The target is tRNA threonylcarbamoyladenosine biosynthesis protein TsaE, from a Lentisphaerota bacterium.

Target sequence: MNIVTPKAFISNSEAATENFASELAQSLPRGSVVTLNGNLGAGKTVFSRGFARGLGILEPVSSPTYTIIQEYCCPDGGYFFHMDLYRISDARSALNFGIDEYLNDPEAWCVIEWPERISEIIPANAIMVELTATDVNSRKITVTAKS

Starting minibinder sequence: DDDDDDDDDDDDEDDDDHPGDPEDYFARRLRRFLKRIRKMVASNFEFFFDTYGDDLSPDEMEKFLEELRKQVLKRLARFLRRARRFMEEEEELR

This is the structural model for those sequences.
């Protein structure tokens, strides 16, 4: 759903992070774009894995190593696009990969790691998730949406 | 082949999306898809070599090619699934 005010959750494990992400995925309609902000090691890929699980995706989910986009077919006929922009320098480079076609697909959920690399093309209605390490096994997860 | 500028016009859906011959529509969609796949593959190779070029090992190249292969096959599967759905919907609306 559209979240107007920030929601915060304290996660004390990878499983808790995955469960939170799974529930978020189940609450969002097809076509939703989710951005994951956080430092290296903040749990973005763990979150992405949980999000995919919430969509019913059974194949292993990991960040791409040498390409920047991975796509998955959801059981209900939709799609999940997982993007890791760590090595992308700017929006022009991302557009050469066709990222705008993925962001605009109405049948897909998108999860974007390192979205600040392409801030000028992120949709205004994107769901913003911030992950902050608060302890070795604890994360603060804050979800913000514009409507 | 590459000098044929009608490839850009093949993406213009307001001219050639009229119902009539679904096989001609499919062939045009397939040609557009293949052109986009060529661009995506070329962009991935350029990015990979710009990022890793002088320090490539055979193992890194193999992993890159496997990732790219998977991405291409998934995009193809998505194209075919959507094309099949379109053809089925056209039969129902007749």
């Amino acid at each position: 759903m559209n979240i107007v005010t920030p929601k915060a959750f304290i996660s004390n494990s990878e499983a808790a992070t995955e469960n939170f992400a799974s529930e978020l995925a189940q609450s969002l309609p097809r076509g939703s774009v989710v951005t994951l902000n956080g430092n290296l090691g903040a749990g973005k890929t763990v979150f992405s894995r949980g999000f995919a699980r919430g969509l019913g995706i059974l194949e292993p989910v990991s960040s791409p190593t040498y390409t920047i986009i991975q796509e998955y077919c959801c059981p209900d006929g939709g799609y999940f696009f997982h993007m890791d922009l760590y090595r992308i320098s700017d929006a022009r480079s991302a557009l050469n990969f066709g990222i705008d076609e993925y962001l605009n697909d109405p049948e897909a959920w998108c999860v974007i790691e390192w979205p600040e690399r392409i801030s000028e093309i992120i949709p205004a209605n994107a769901i913003m998730v911030e992950l902050t390490a608060t302890d070795v096994n604890s994360r603060k997860i804050t979800v913000t949406a514009k409507s | 082949d590459d000098d044929d500028d009608d490839d850009d016009d093949d993406d213009d859906e307001d001219d050639d999306d009229h119902p009539g011959d679904p096989e001609d529509y499919f062939a045009r969609r397939l040609r557009r898809f293949l052109k986009r796949i060529r661009k995506m593959v070329a962009s991935n190779f350029e990015f990979f070599f710009d990022t890793y070029g002088d320090d490539l090992s055979p193992d890194e190249m193999e992993k890159f090619l496997e990732e790219l292969r998977k991405q291409v096959l998934k995009r193809l599967a998505r194209f075919l699934r959507r094309a099949r759905r379109f053809m089925e919907e056209e039969e129902e609306l007749r």

All structures and effects on binding here are a prediction model's educated guesses, not measurements.

## Variant 1: F48L and R82L

Problem: What do F48L in the binder's first helix and R82L in its second do?

Solution: The variant is expected to be a much weaker binder, and cannot be reliably placed on the target. Originally, F48 rests against target Y66, while R82 touches target Y79 and forms salt bridges with D105 and E107. Leucine offers neither ring nor charge, so either loss could matter.

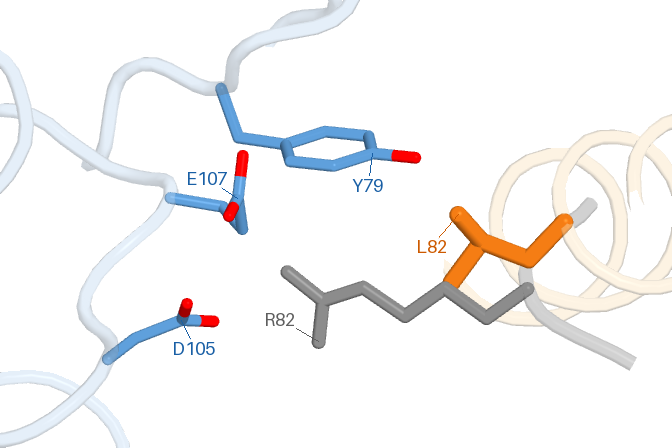
R82L near target Y79, D105 and E107, with the old side chain gray, the new one orange and target residues blue. These views use one predicted model apiece and draw its polar contacts as dashes; only those that persist from model to model count as bonds in the text.

## Variant 2: Y52M and E60S

Problem: How do Y52M in helix 1 and E60S in helix 2 fare?

Solution: Predicted binding is about the same, so the starting design remains the incumbent. Methionine gives up tyrosine's packing and hydrogen bond with target R87, but both new residues still meet target Y66, which may be enough.

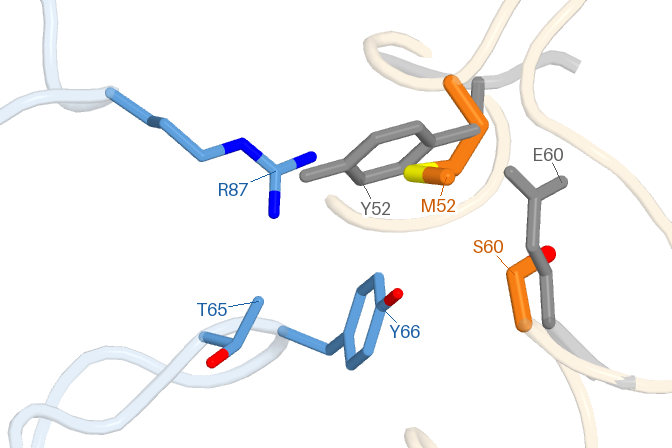
Y52M and E60S beside target T65, Y66 and R87.

## Variant 3: F64H and E67Y

Problem: What if helix 2 takes F64H and E67Y?

Solution: A far weaker binder is expected. Histidine keeps the contact with target Y66, but E67's hydrogen bonds to the backbone of target T65, Y66 and T67 disappear. Tyrosine instead touches T67 and hydrogen-bonds to target Q70. A carboxylate probably suits this loop better, though F64H may share the blame.

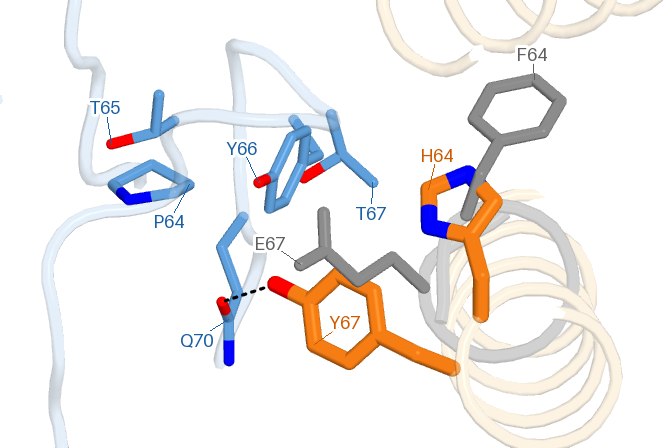
E67Y and F64H with target T65, Y66, T67 and Q70.

## Variant 4: F64I and R78M

Problem: What follows from F64I and R78M, both in helix 2?

Solution: This is expected to be a much weaker binder, with no dependable bound structure. Isoleucine removes a ring from beside target Y66. R78 lies against target Y79 and F81 and pairs with E71 and D105, salt bridges that neutral methionine cannot make.

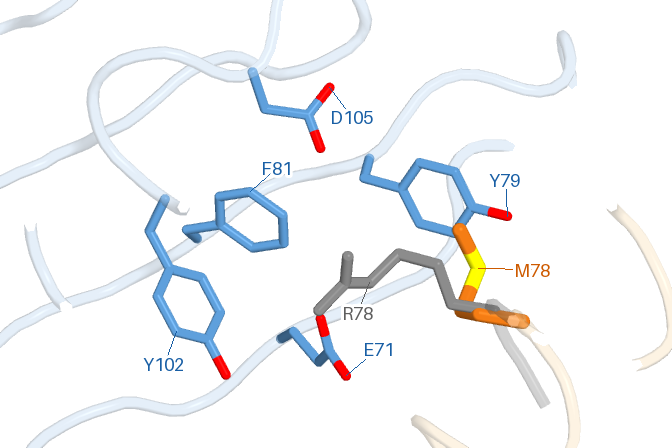
R78M laid onto the incumbent's pose, near target E71, Y79, F81 and D105.

## Variant 5: S43A and L68K

Problem: How does S43A in helix 1 combine with L68K in helix 2?

Solution: The expectation is a comparable binder. Alanine loses serine's hydrogen bond to the backbone of target N96 but stays in contact, while lysine leans on target T67, which leucine only grazes. Gains and losses may cancel.

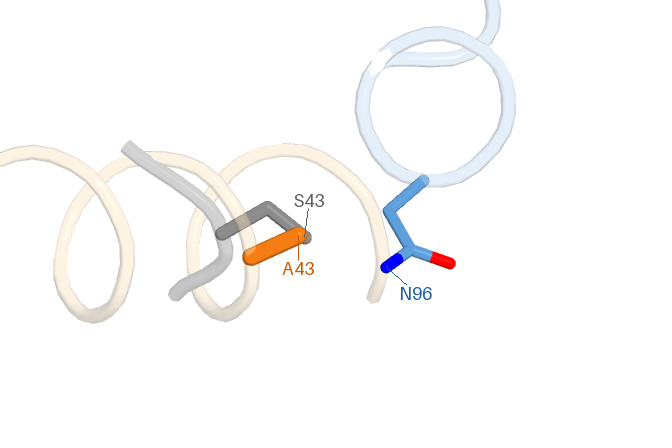
S43A next to target N96.

## Variant 6: Q71D and K74M

Problem: What comes of Q71D and K74M in helix 2?

Solution: Expected binding hardly moves. Methionine still touches target E71 but loses lysine's hydrogen bond to that backbone and its salt bridge with target E59. Binder position 71 stays peripheral. New contacts elsewhere, including binder R36 with target D100, may compensate.

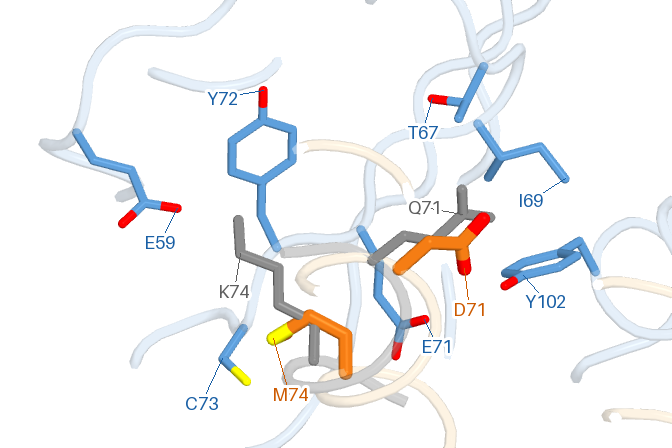
K74M and Q71D near target E59, I69, E71 and Y102.

## Variant 7: E60D and R78Y

Problem: How does helix 2 respond to E60D and R78Y?

Solution: The result is expected to be a far weaker binder, and its placement is uncertain. Aspartate shortens a side chain beside target Y66, and tyrosine cannot replace R78's salt bridges. Both variants lacking R78 fare badly, suggesting its charge matters, although neither changes it alone.

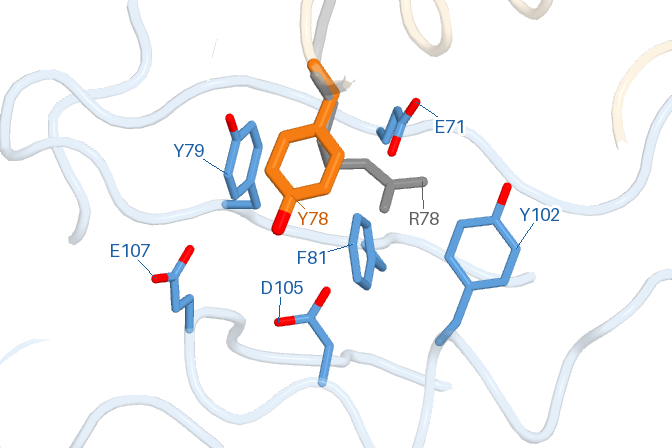
R78Y laid onto the incumbent's pose, near target E71, Y79, F81 and D105.

## Variant 8: S43A and R81K

Problem: What happens when S43A is paired with R81K in helix 2?

Solution: This variant is expected to be a stronger binder, and becomes the incumbent with both changes. Alanine trades serine's hydrogen bond for packing against target F97 as well as N96. Lysine only brushes target G77, where arginine sat closer, and binder Q71 gains a hydrogen bond to target Y102. A methyl group plausibly suits F97's ring, but S43A brings no gain alongside L68K, so it cannot take sole credit.

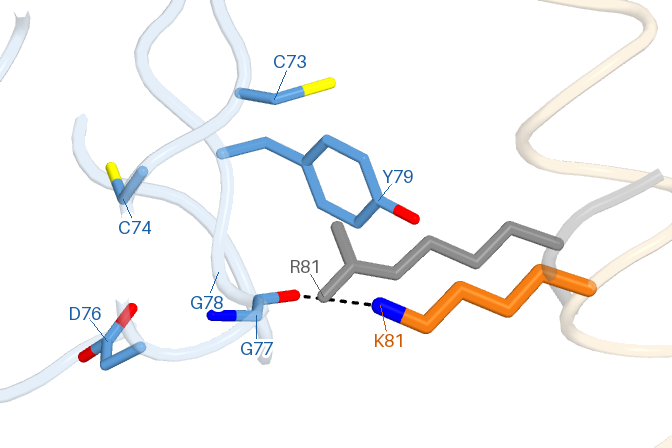
R81K near target G77 and Y79.

## Variant 9: D17L and Q71L

Problem: What do D17L in a loop and Q71L in helix 2 do to the new incumbent?

Solution: They leave predicted binding about level. Position 17 has no lasting target contact. L71 swaps the hydrogen bond to target Y102 for packing against target E71, so that bond appears dispensable.

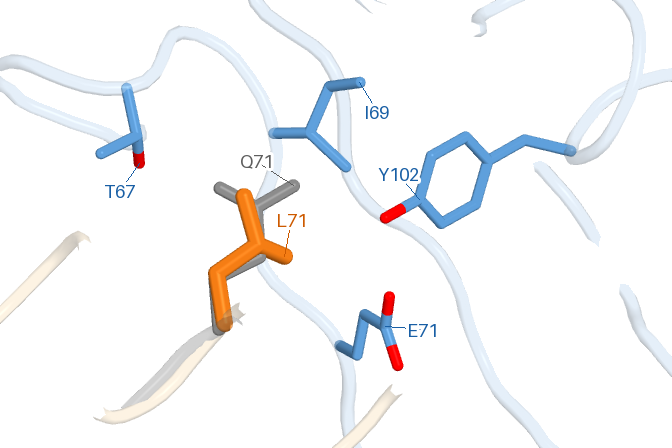
Q71L among target T67, I69, E71 and Y102.

## Variant 10: R36F and A43R

Problem: How do R36F and A43R play out in helix 1?

Solution: A weaker binder is expected. Phenylalanine touches target G98 and E101 but forfeits R36's salt bridge with E101. Arginine at 43 keeps target N96 and loses F97. Lost charge at one site or added bulk at the other could be responsible.

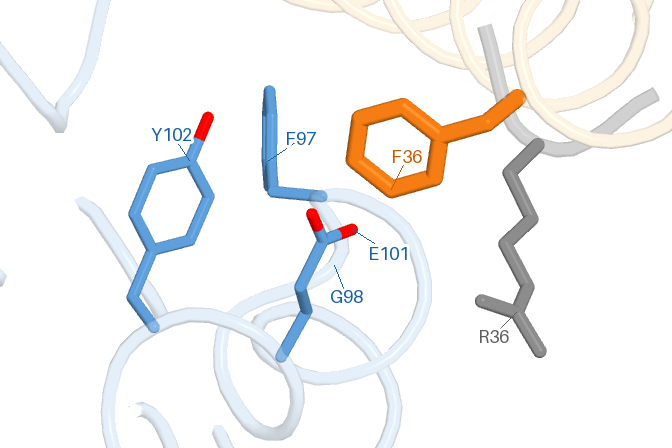
R36F beside target F97, G98, E101 and Y102.

## Variant 11: F47L and E60K

Problem: What is the effect of F47L in helix 1 with E60K in helix 2?

Solution: The pair is expected to make a stronger binder, and both changes carry forward. Leucine retains contact with target R87 and F97 while releasing I88, and binder T51 now reaches R87. Lysine, like glutamate, rests against target Y66. The smaller leucine may let helix 1 settle differently, but neither change is tested alone.

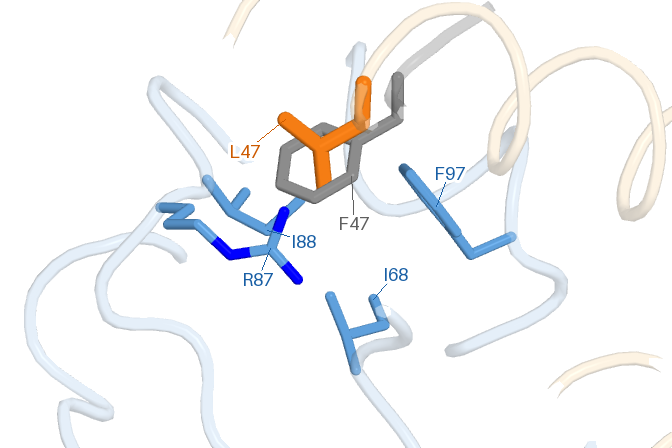
F47L among target I68, R87, I88 and F97.

## Variant 12: K35R and L80Q

Problem: Where do K35R in helix 1 and L80Q in helix 2 lead?

Solution: This is expected to be a similar binder. Neither position engages the target consistently, before or after.

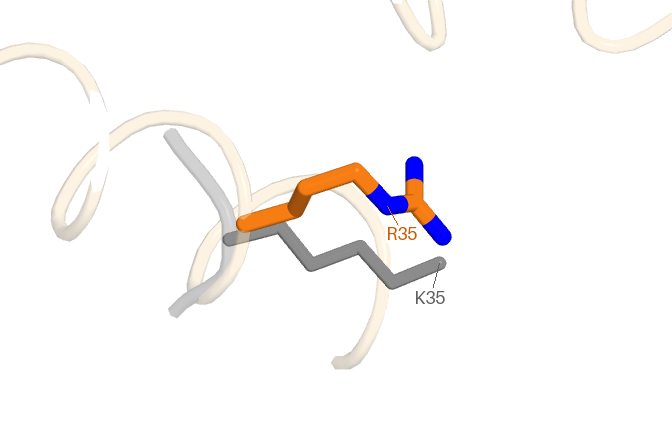
K35R, with no target residue close enough to draw.

## Variant 13: R36Y and L47F

Problem: What if helix 1 takes R36Y and L47F?

Solution: The variant is expected to be a weaker binder. Tyrosine replaces R36's salt bridge, now with target D100, with a hydrogen bond and packing at target E101. Phenylalanine regains target I88, but binder A43 loses target F97 and binder T51 loses target R87. That fits a preference for leucine at 47, though the missing arginine could also explain it.

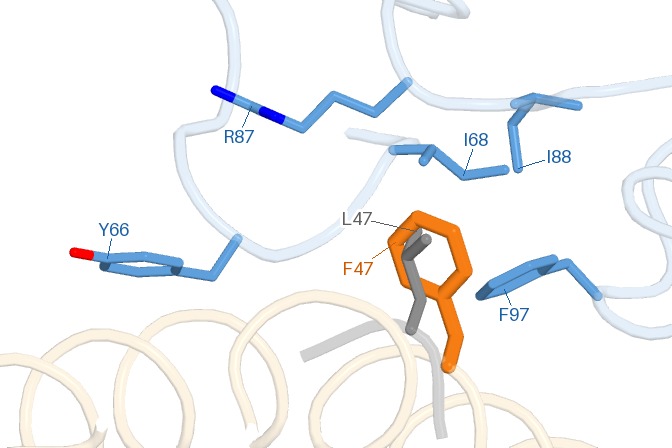
L47F near target R87, I88 and F97.

## Variant 14: E13G and D14N

Problem: How do the loop changes E13G and D14N fare?

Solution: Predicted binding is essentially unchanged. Both remove negative charges from positions with no stable hold on the target.

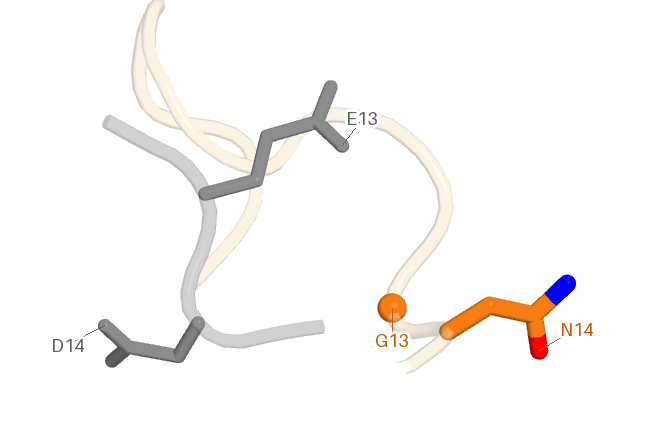
E13G and D14N, with the old binder laid onto the new pose and no target residue near enough to draw.

## Variant 15: A43G and T51A

Problem: What results from A43G and T51A in helix 1?

Solution: A much weaker binder is expected. Glycine scarcely reaches target N96 and F97, alanine nearly loses target R87, and binder R36's salt bridge with target D100 disappears. Both changes strip away packing, and glycine may also loosen the helix.

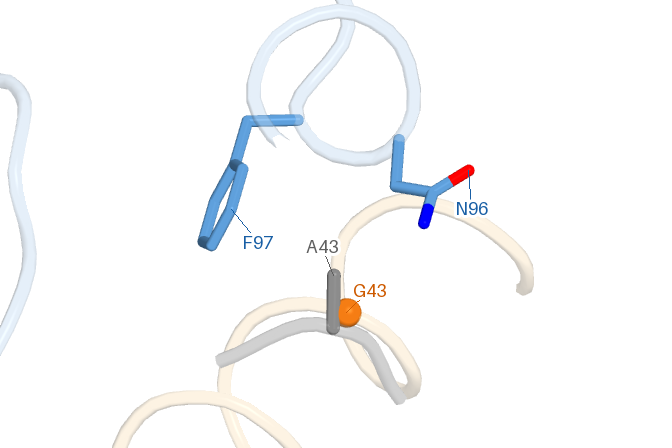
A43G beside target N96 and F97.

## Variant 16: D14N and E90I

Problem: What about D14N in the loop with E90I in helix 2?

Solution: It is expected to be about as strong a binder as the incumbent, which stays. Neither the old nor the new residues make persistent target contacts.

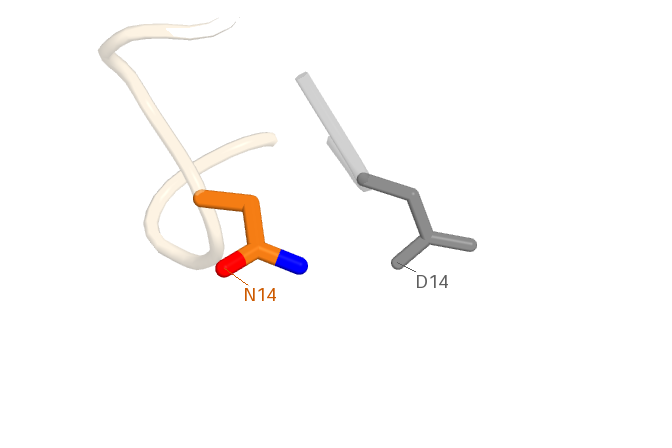
D14N, with the old binder laid onto the new pose and no target residue near enough to draw.

## What this target wants

The best design is variant 11, carrying S43A, F47L, E60K and R81K. It is expected to be a much stronger binder than the starting design, with a confidently predicted interface.

Final sequence: DDDDDDDDDDDDEDDDDHPGDPEDYFARRLRRFLKRIRKMVAANFELFFDTYGDDLSPDKMEKFLEELRKQVLKRLARFLKRARRFMEEEEELR

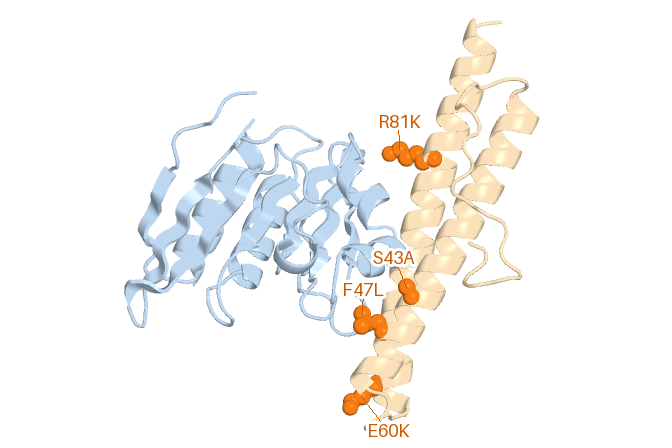
The final complex, with the target pale blue, the binder pale orange and side chains that differ from the start as orange spheres.

On helix 1, the predictions favor modest side chains that still reach the surface: A43 against target N96 and F97, L47 against target R87 and F97, and T51 against R87. They also favor keeping aromatic F48 and F64 around target Y66, and E67's carboxylate on the target backbone from T65 to T67.

The target's acidic residues appear to want arginine: binder R36 meets target D100, R75 meets E101, R78 meets E71 and D105, and R82 and R85 share E107. Binder positions 52, 71 and 74 look more tolerant.

Because the changes come in pairs, individual roles are inferred. Still, the predictions argue against removing the charge at binder positions 36, 78 or 82, putting tyrosine at 67, placing glycine or arginine at 43, or trimming T51.